The target is an archaeal protein containing the ligand-binding domain of the AsnC/Lrp family of transcription regulators. Its site is a face of β-strands with adjoining loops, approached here by a 93-residue minibinder.

Target sequence: MECLGGEKMRAYVLVSLKECDEKMIVDDLKSLPGVTNAYILFGEWDVLAEVDATDPEQLGTFIMDNIRSREEVKLTSSLIVAAR

Starting binder: DYNVVVDFAERNRDRLGAASDQTLRILQDVADYMRRNGIPPSPENVAPALMAAADDLPLSEDEKLRVLNFAASFMSLFEAAVEAGEVDPNAPQ

Here is the predicted structure of the unmutated complex.
């Protein structure tokens, strides 16, 4: 089944941060195109980002280039699902 | 009708914080959501289902964050199992 043109997909990206202003990171992520929301968490992970896309390769590249690449980011873990 | 979401939450009450009974009640609503939408309670489906349910259920902001934090804890255990070679993240169970 092709995901292009007919269905959206979403990634839930968990982010572990180095010592930094977590609120600033959440606000920054929320400003990116494709990020529908971001939340400060408590526990092992520091931030959850919701990322929408229609192309799975573009979604993976977006996460890598805009989230994983950040200096403040220690670890990421993501799940990709079809959004409804 | 064992639900892995509720069982995991019970075993990890300390991570859920002081409102763990409230969180467990909310997770029962999430489990019902999963059943109504035909989402199997397999490890690869649990975190996505929690996150989808958090968007669809009429939860307060605090309740939503507790569900999302629980989902994050679940993903941490799943990720560790994948890194150890014990689980294929794309395979159904």
């Amino acid at each position: 089944m092709e995901c292009l043109g007919g269905e959206k997909m979403r990634a839930y990206v968990l982010v572990s941060l180095k010592e930094c202003d977590e609120k600033m990171i959440v606000d920054d992520l929320k400003s990116l195109p494709g990020v529908t929301n971001a939340y400060i968490l408590f526990g092992e992970w520091d931030v959850l980002a919701e990322v929408d896309a229609t192309d799975p390769e573009q979604l993976g590249t977006f996460i890598m280039d805009n989230i994983r690449s950040r200096e403040e980011v220690k670890l990421t873990s993501s799940l990709i699902v079809a959004a409804r | 009708d064992y639900n892995v979401v509720v069982d995991f939450a019970e075993r990890n009450r300390d991570r859920l914080g002081a409102a763990s009974d409230q969180t467990l009640r909310i997770l029962q609503d999430v489990a019902d959501y999963m059943r109504r939408n035909g989402i199997p309670p397999s490890p690869e489906n649990v975190a996505p289902a929690l996150m989808a349910a958090a968007d669809d259920l009429p939860l307060s902001e605090d309740e939503k964050l507790r569900v999302l934090n629980f989902a994050a804890s679940f993903m941490s255990l799943f990720e560790a199992a994948v890194e150890a070679g014990e689980v294929d993240p794309n395979a159904p169970q």

The target's strands display the aromatic Y12 and Y39 and the aliphatic L14, L48 and L79, alongside the charged R10 and E50. Its loops contribute L41, F42, E44, W45 and V81. The binder meets this surface mainly through helices 3 and 4.

Every structure and every effect on binding described here comes from computation, not experiment. Each round applies one or more swaps to the best binder so far, called the reference.

## Round 1: P48A+N69Q

Binder P48, in helix 3, rests against target L79 and V81. N69, in helix 4, lies on target L41 and F42 and hydrogen-bonds to the F42 backbone. Once P48A+N69Q is introduced, the design is predicted to bind far more tightly, and it becomes the reference.

A48 only grazes the target, while Q69 keeps the backbone bond. The binder shifts, so that its M51 gains a backbone hydrogen bond to target Y12 and contact with L79, although helix 4 gives up some contacts. Removing a proline may let helix 3 settle better, but neither swap is tested alone.

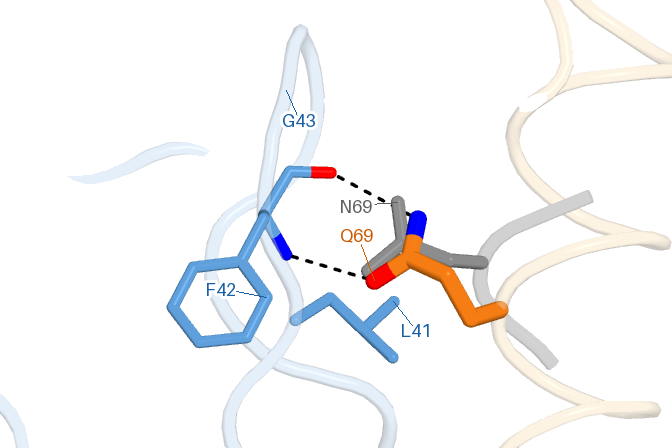
N69Q beside target L41, F42 and G43, with the old side chain in gray, the new one in orange and target residues in blue. Here and below, any dashes link polar atoms that lie close in one sampled model; the discussion ignores those that don't recur across predictions.

## Round 2: L68P

Binder L68, in helix 4, lies against target Y39 and L48. The short version for L68P: likely much worse binding.

Proline still reaches Y39 but not L48, the pose moves, and binder M51 loses the contacts it has just gained. Proline lacks the backbone NH that a helix needs, so it probably distorts helix 4 as well as covering less surface.

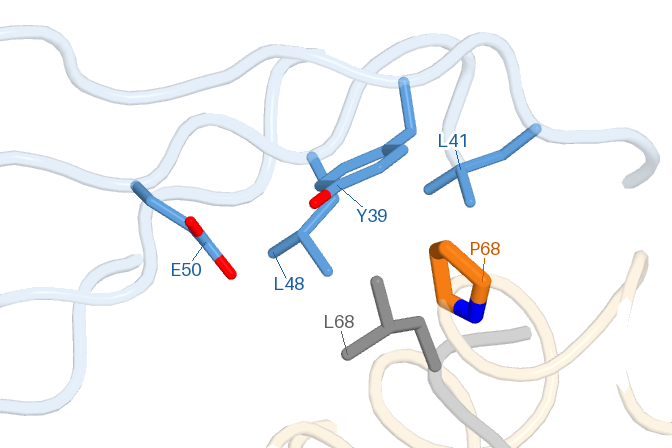
L68P with target Y39, L41, L48 and E50.

## Round 3: A52L+Q69Y

Binder A52, in helix 3, touches target V81, while Q69 contacts target L41 and bonds to the F42 backbone. A52L+Q69Y versus the reference: far weaker in the prediction.

L52 merely brushes target Y12. Y69 covers target L41 and F42, but its hydrogen bond goes to the backbone of I40. The cost could lie in the redirected bond or in the extra bulk at either position.

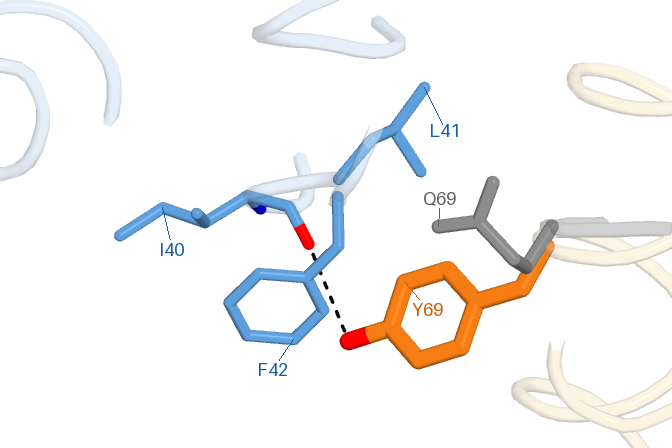
Q69Y with target I40, L41 and F42.

## Round 4: K64F

Binder K64, in helix 4, forms a hydrogen bond with target Y39 and a salt bridge with E50. Under K64F, the interface is expected to become far weaker.

The variant cannot be placed reliably on the target, so its contacts are unknown. A rigid ring may fit poorly where a slender, flexible chain lies in the reference.

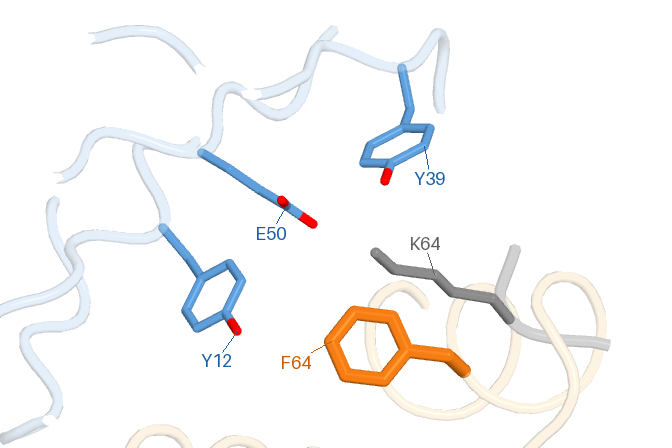
K64F with target Y12, Y39 and E50.

## Round 5: A47S+D55E+L68F

In binder helix 3, A47 grazes target L79, while D55 forms a salt bridge with target R10 and both touches and hydrogen-bonds to Y12, close to the like-charged E50. Binder L68 contacts target Y39 and L48. The thing to know about A47S+D55E+L68F is that it weakens the modelled interaction.

All three new residues keep their partners, but E55 now presses against target E50, and binder K64 loses its salt bridge to that residue. The longer acid may add repulsion, although its share of the loss is not isolated.

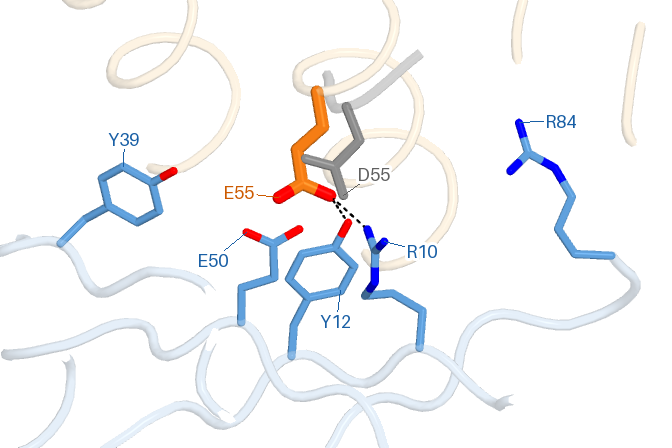
D55E with target R10, Y12, Y39 and E50.

## Round 6: A48T+L68F

Binder A48 lightly touches target Y12 and the stretch from L79 to V81, and L68 sits on target Y39 and L48. For variant A48T+L68F, predicted affinity roughly matches that of the reference, which stays in place.

T48 settles against target L79 and V81, and F68 extends its reach to target Y12 and E50, while binder A52 loses contact with V81. Added contact need not improve an interface. Unless the swaps offset each other, position 68 tolerates a ring.

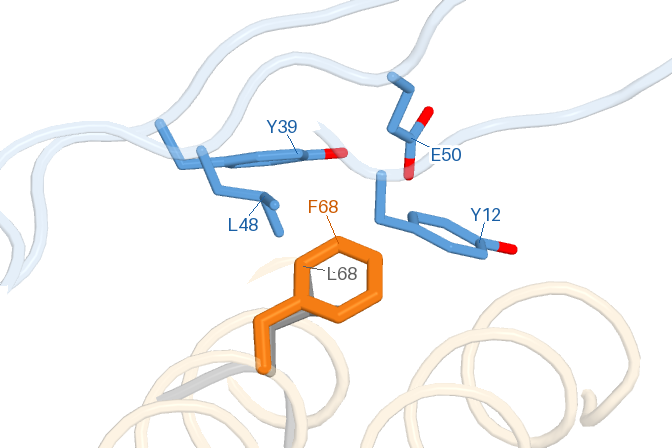
L68F with target Y12, Y39, L48 and E50.

## Round 7: M51I

Binder M51, in helix 3, spans target Y12, L48 and L79, and its backbone hydrogen-bonds to Y12. Once M51I is introduced, the design is predicted to be a weaker binder.

Isoleucine retains only the packing against Y12. It is hydrophobic too, but shorter and branched near the backbone, so it probably cannot stretch to the target's leucines.

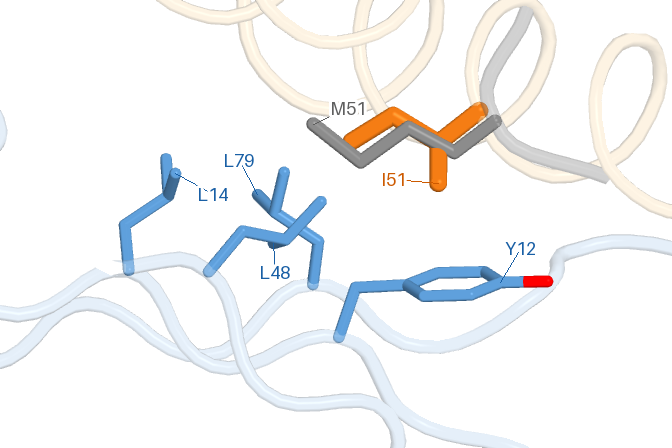
M51I with target Y12, L14, L48 and L79.

## Round 8: D55H

Binder D55 pairs with target R10 and hydrogen-bonds to Y12, near E50. The short version for D55H: likely worse binding.

Histidine touches R10 and hydrogen-bonds to it, but the salt bridge and the contacts with Y12 disappear. These seem to be worth more than any relief from having an acid beside target E50.

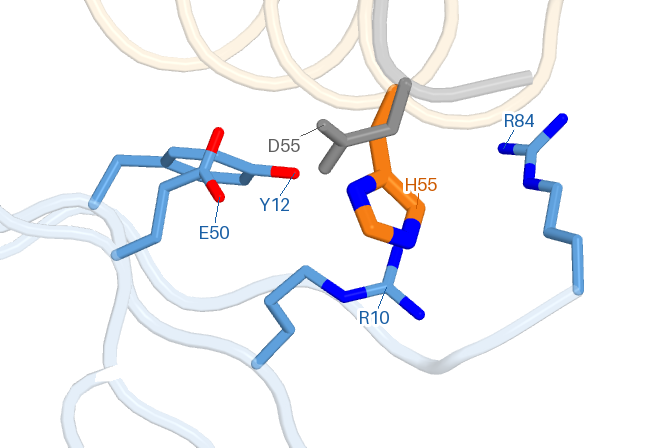
D55H with target R10, Y12 and E50.

## Round 9: M51R+K64N+S76A

Binder M51 covers target Y12, L48 and L79, and K64 engages target Y39 and E50. S76, in helix 4, hydrogen-bonds to target E44 and W45. M51R+K64N+S76A versus the reference: far weaker, as computed.

No dependable pose emerges. Placing arginine's charge on a hydrophobic patch is plausibly costly, and alanine lacks serine's hydroxyl, but the three effects cannot be separated.

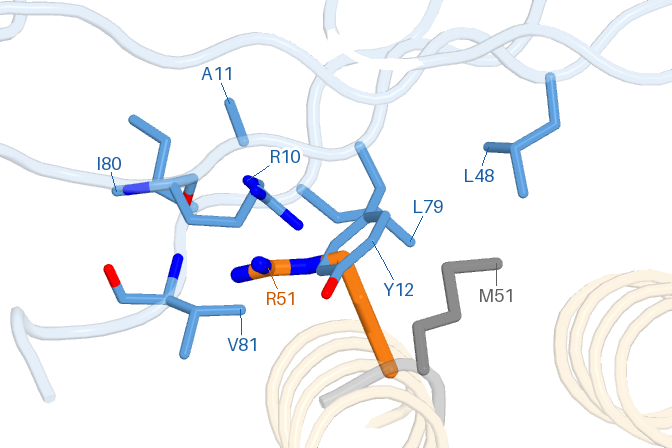
M51R, with the variant laid onto the reference pose, near target Y12, L48 and L79.

## Round 10: Q69V

Binder Q69 leans on target L41 and bonds to the backbone of F42. Under Q69V, the interface is expected to become much weaker.

The variant's placement is uncertain. Valine has no side-chain group for hydrogen bonding and is less at home in a helix, so the binder may lose its anchor on this target loop.

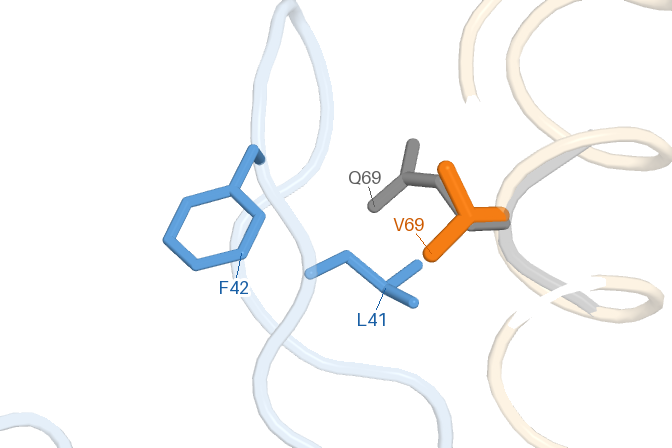
Q69V, with the variant overlaid on the reference pose, beside target L41 and F42.

## Round 11: D55F+K64I

Binder D55 and K64 form salt bridges with target R10 and E50 and hydrogen bonds with Y12 and Y39, respectively. The thing to know about D55F+K64I is that it greatly weakens the predicted interaction.

The binder adopts a different pose, with F55 on target G60, I63, M64 and R68, and binder I64 on target M64. Trading directional polar groups for hydrophobic ones may remove what holds the helices in register with the original site.

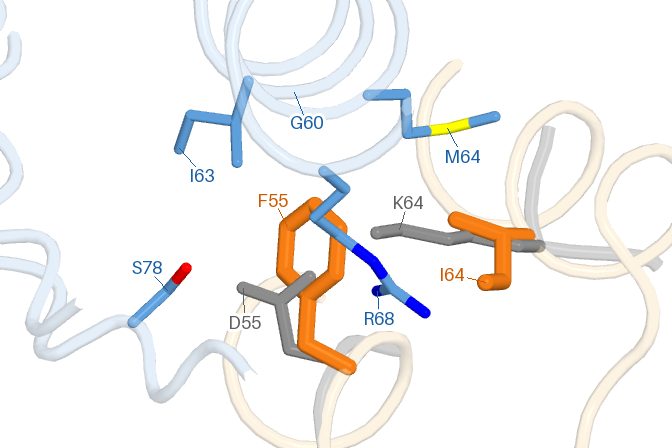
D55F+K64I, with the old binder laid onto the new pose, near target G60, I63, M64 and R68.

## Round 12: K64M

Binder K64 uses its amino group to engage target Y39 and E50. For variant K64M, computed affinity is about level with the reference, and lysine stays.

Methionine gives up both polar interactions but lies against Y39, while binder M51 gains contact with target L14. The charge therefore appears dispensable. Set beside K64F, this suggests that a long, flexible shape matters more.

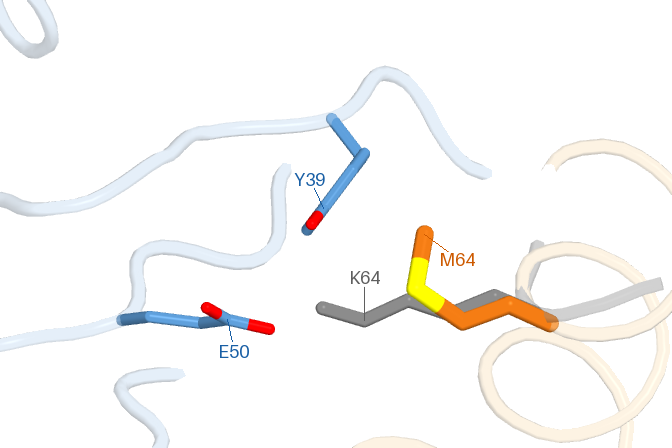
K64M with target Y39 and E50.

## Round 13: G17E

Binder G17 sits in a loop and makes no consistent contact with the target. Once G17E is introduced, the design is predicted to bind far more tightly, and it becomes the reference.

E17 only skims target F42, which does not explain so large a gain. Replacing a flexible glycine might steady the binder's loop, but that is conjecture.

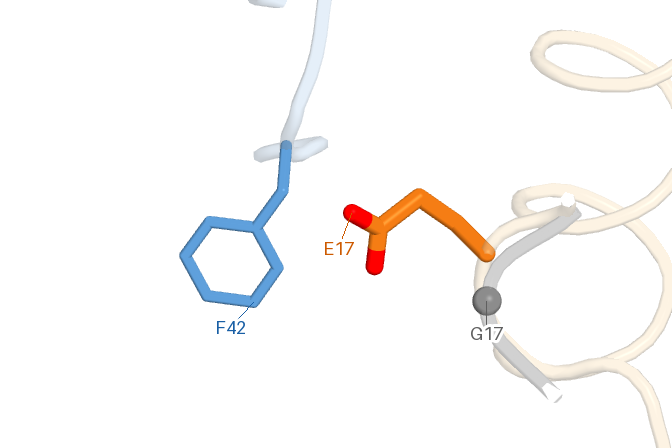
G17E with target F42.

## Round 14: L68Y+Q69N+M75F

All three positions lie in binder helix 4. L68 contacts target Y39 and L48, Q69 now touches both target L41 and F42, and M75 rests on target L14 and L79. The short version for L68Y+Q69N+M75F: likely better binding, so all three swaps carry forward.

Y68 keeps the same partners, N69 preserves the bond to the F42 backbone, and F75 adds target S77. Binder A48 and A72 gain contact with target V81 and L14, respectively, while the backbone bond of binder M51 and the salt bridge of K64 are lost. Fuller packing across the strands may outweigh those losses, though no single swap can be credited.

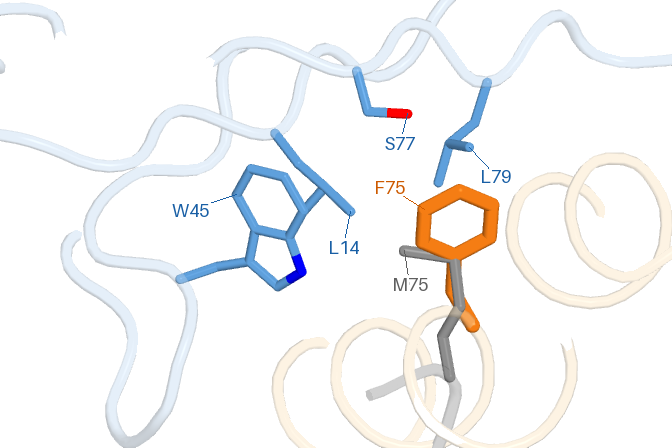
M75F with target L14, W45, S77 and L79.

## Round 15: A52T

Binder A52 now makes only glancing contact with target Y12 and V81. A52T versus the reference: weaker in the model.

Threonine touches the same residues just as lightly, and binder K64 gains packing against target Y39, so the contacts do not account for the loss. Threonine's lower preference for helices may contribute.

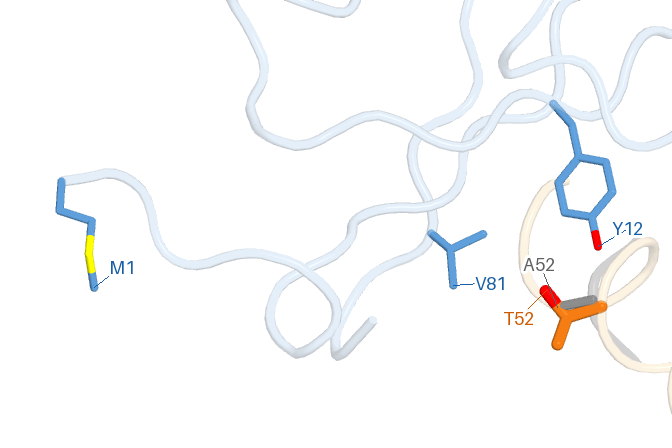
A52T with target M1, Y12 and V81.

## Round 16: Y68M

Binder Y68 lies across target Y39 and L48. Under Y68M, the interface is expected to become neither appreciably stronger nor weaker, and tyrosine is kept.

Methionine covers the same residues. Binder M51 regains its backbone bond to target Y12 and reaches L14, and binder K64 leans on target Y39. Position 68 seems to need hydrophobic bulk more than a ring or hydroxyl.

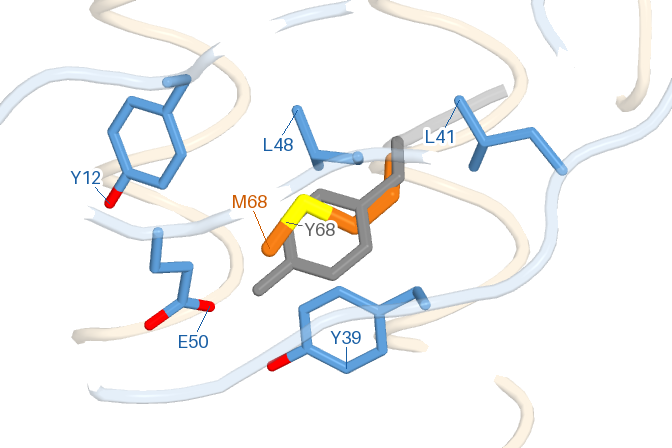
Y68M with target Y12, Y39, L41, L48 and E50.

## The resulting design

The best design overall is that of round 14. It differs from the start by G17E+P48A+L68Y+M75F, with position 69 back at asparagine. It is predicted to bind far better than the start, and its interface is modelled with confidence.

Final binder: DYNVVVDFAERNRDRLEAASDQTLRILQDVADYMRRNGIPPSPENVAAALMAAADDLPLSEDEKLRVYNFAASFFSLFEAAVEAGEVDPNAPQ

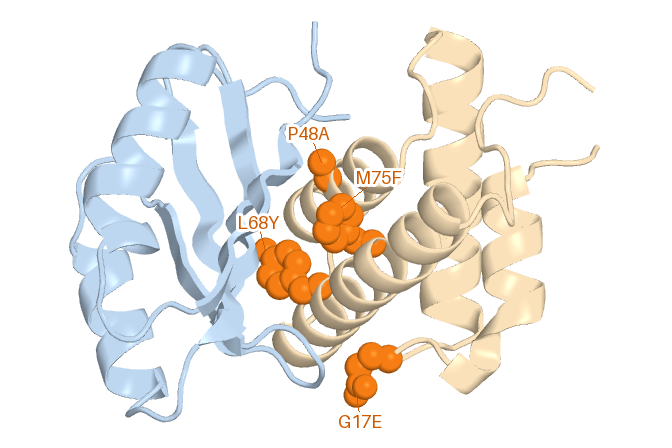
The whole final complex, with the target in pale blue, the binder in pale orange and side chains that differ from the start as orange spheres.

## What this target wants

The predictions favor hydrophobic coverage of the target's strands. Methionine at binder position 51 reaches target Y12, L48 and L79. Position 68 covers target Y39 and L48 about equally well with tyrosine or methionine, and phenylalanine at 75, tested only in combination, lies over target L14 and L79.

Around this core, they favor aspartate at binder position 55 for target R10 and Y12, an amide at 69 for the target's F42 backbone, and a flexible lysine or methionine at 64 beside target Y39. The best binder also keeps S76 bonded to target E44 and W45, has alanines at 48 and 52, and carries glutamate at 17, whose predicted benefit remains unexplained.

On the binder, the predictions argue against proline at 68, β-branched replacements at 51, 52 and 69, histidine at 55 and phenylalanine at 64. They also disfavor making 55 and 64 hydrophobic together, which moves the modelled binder to a different surface.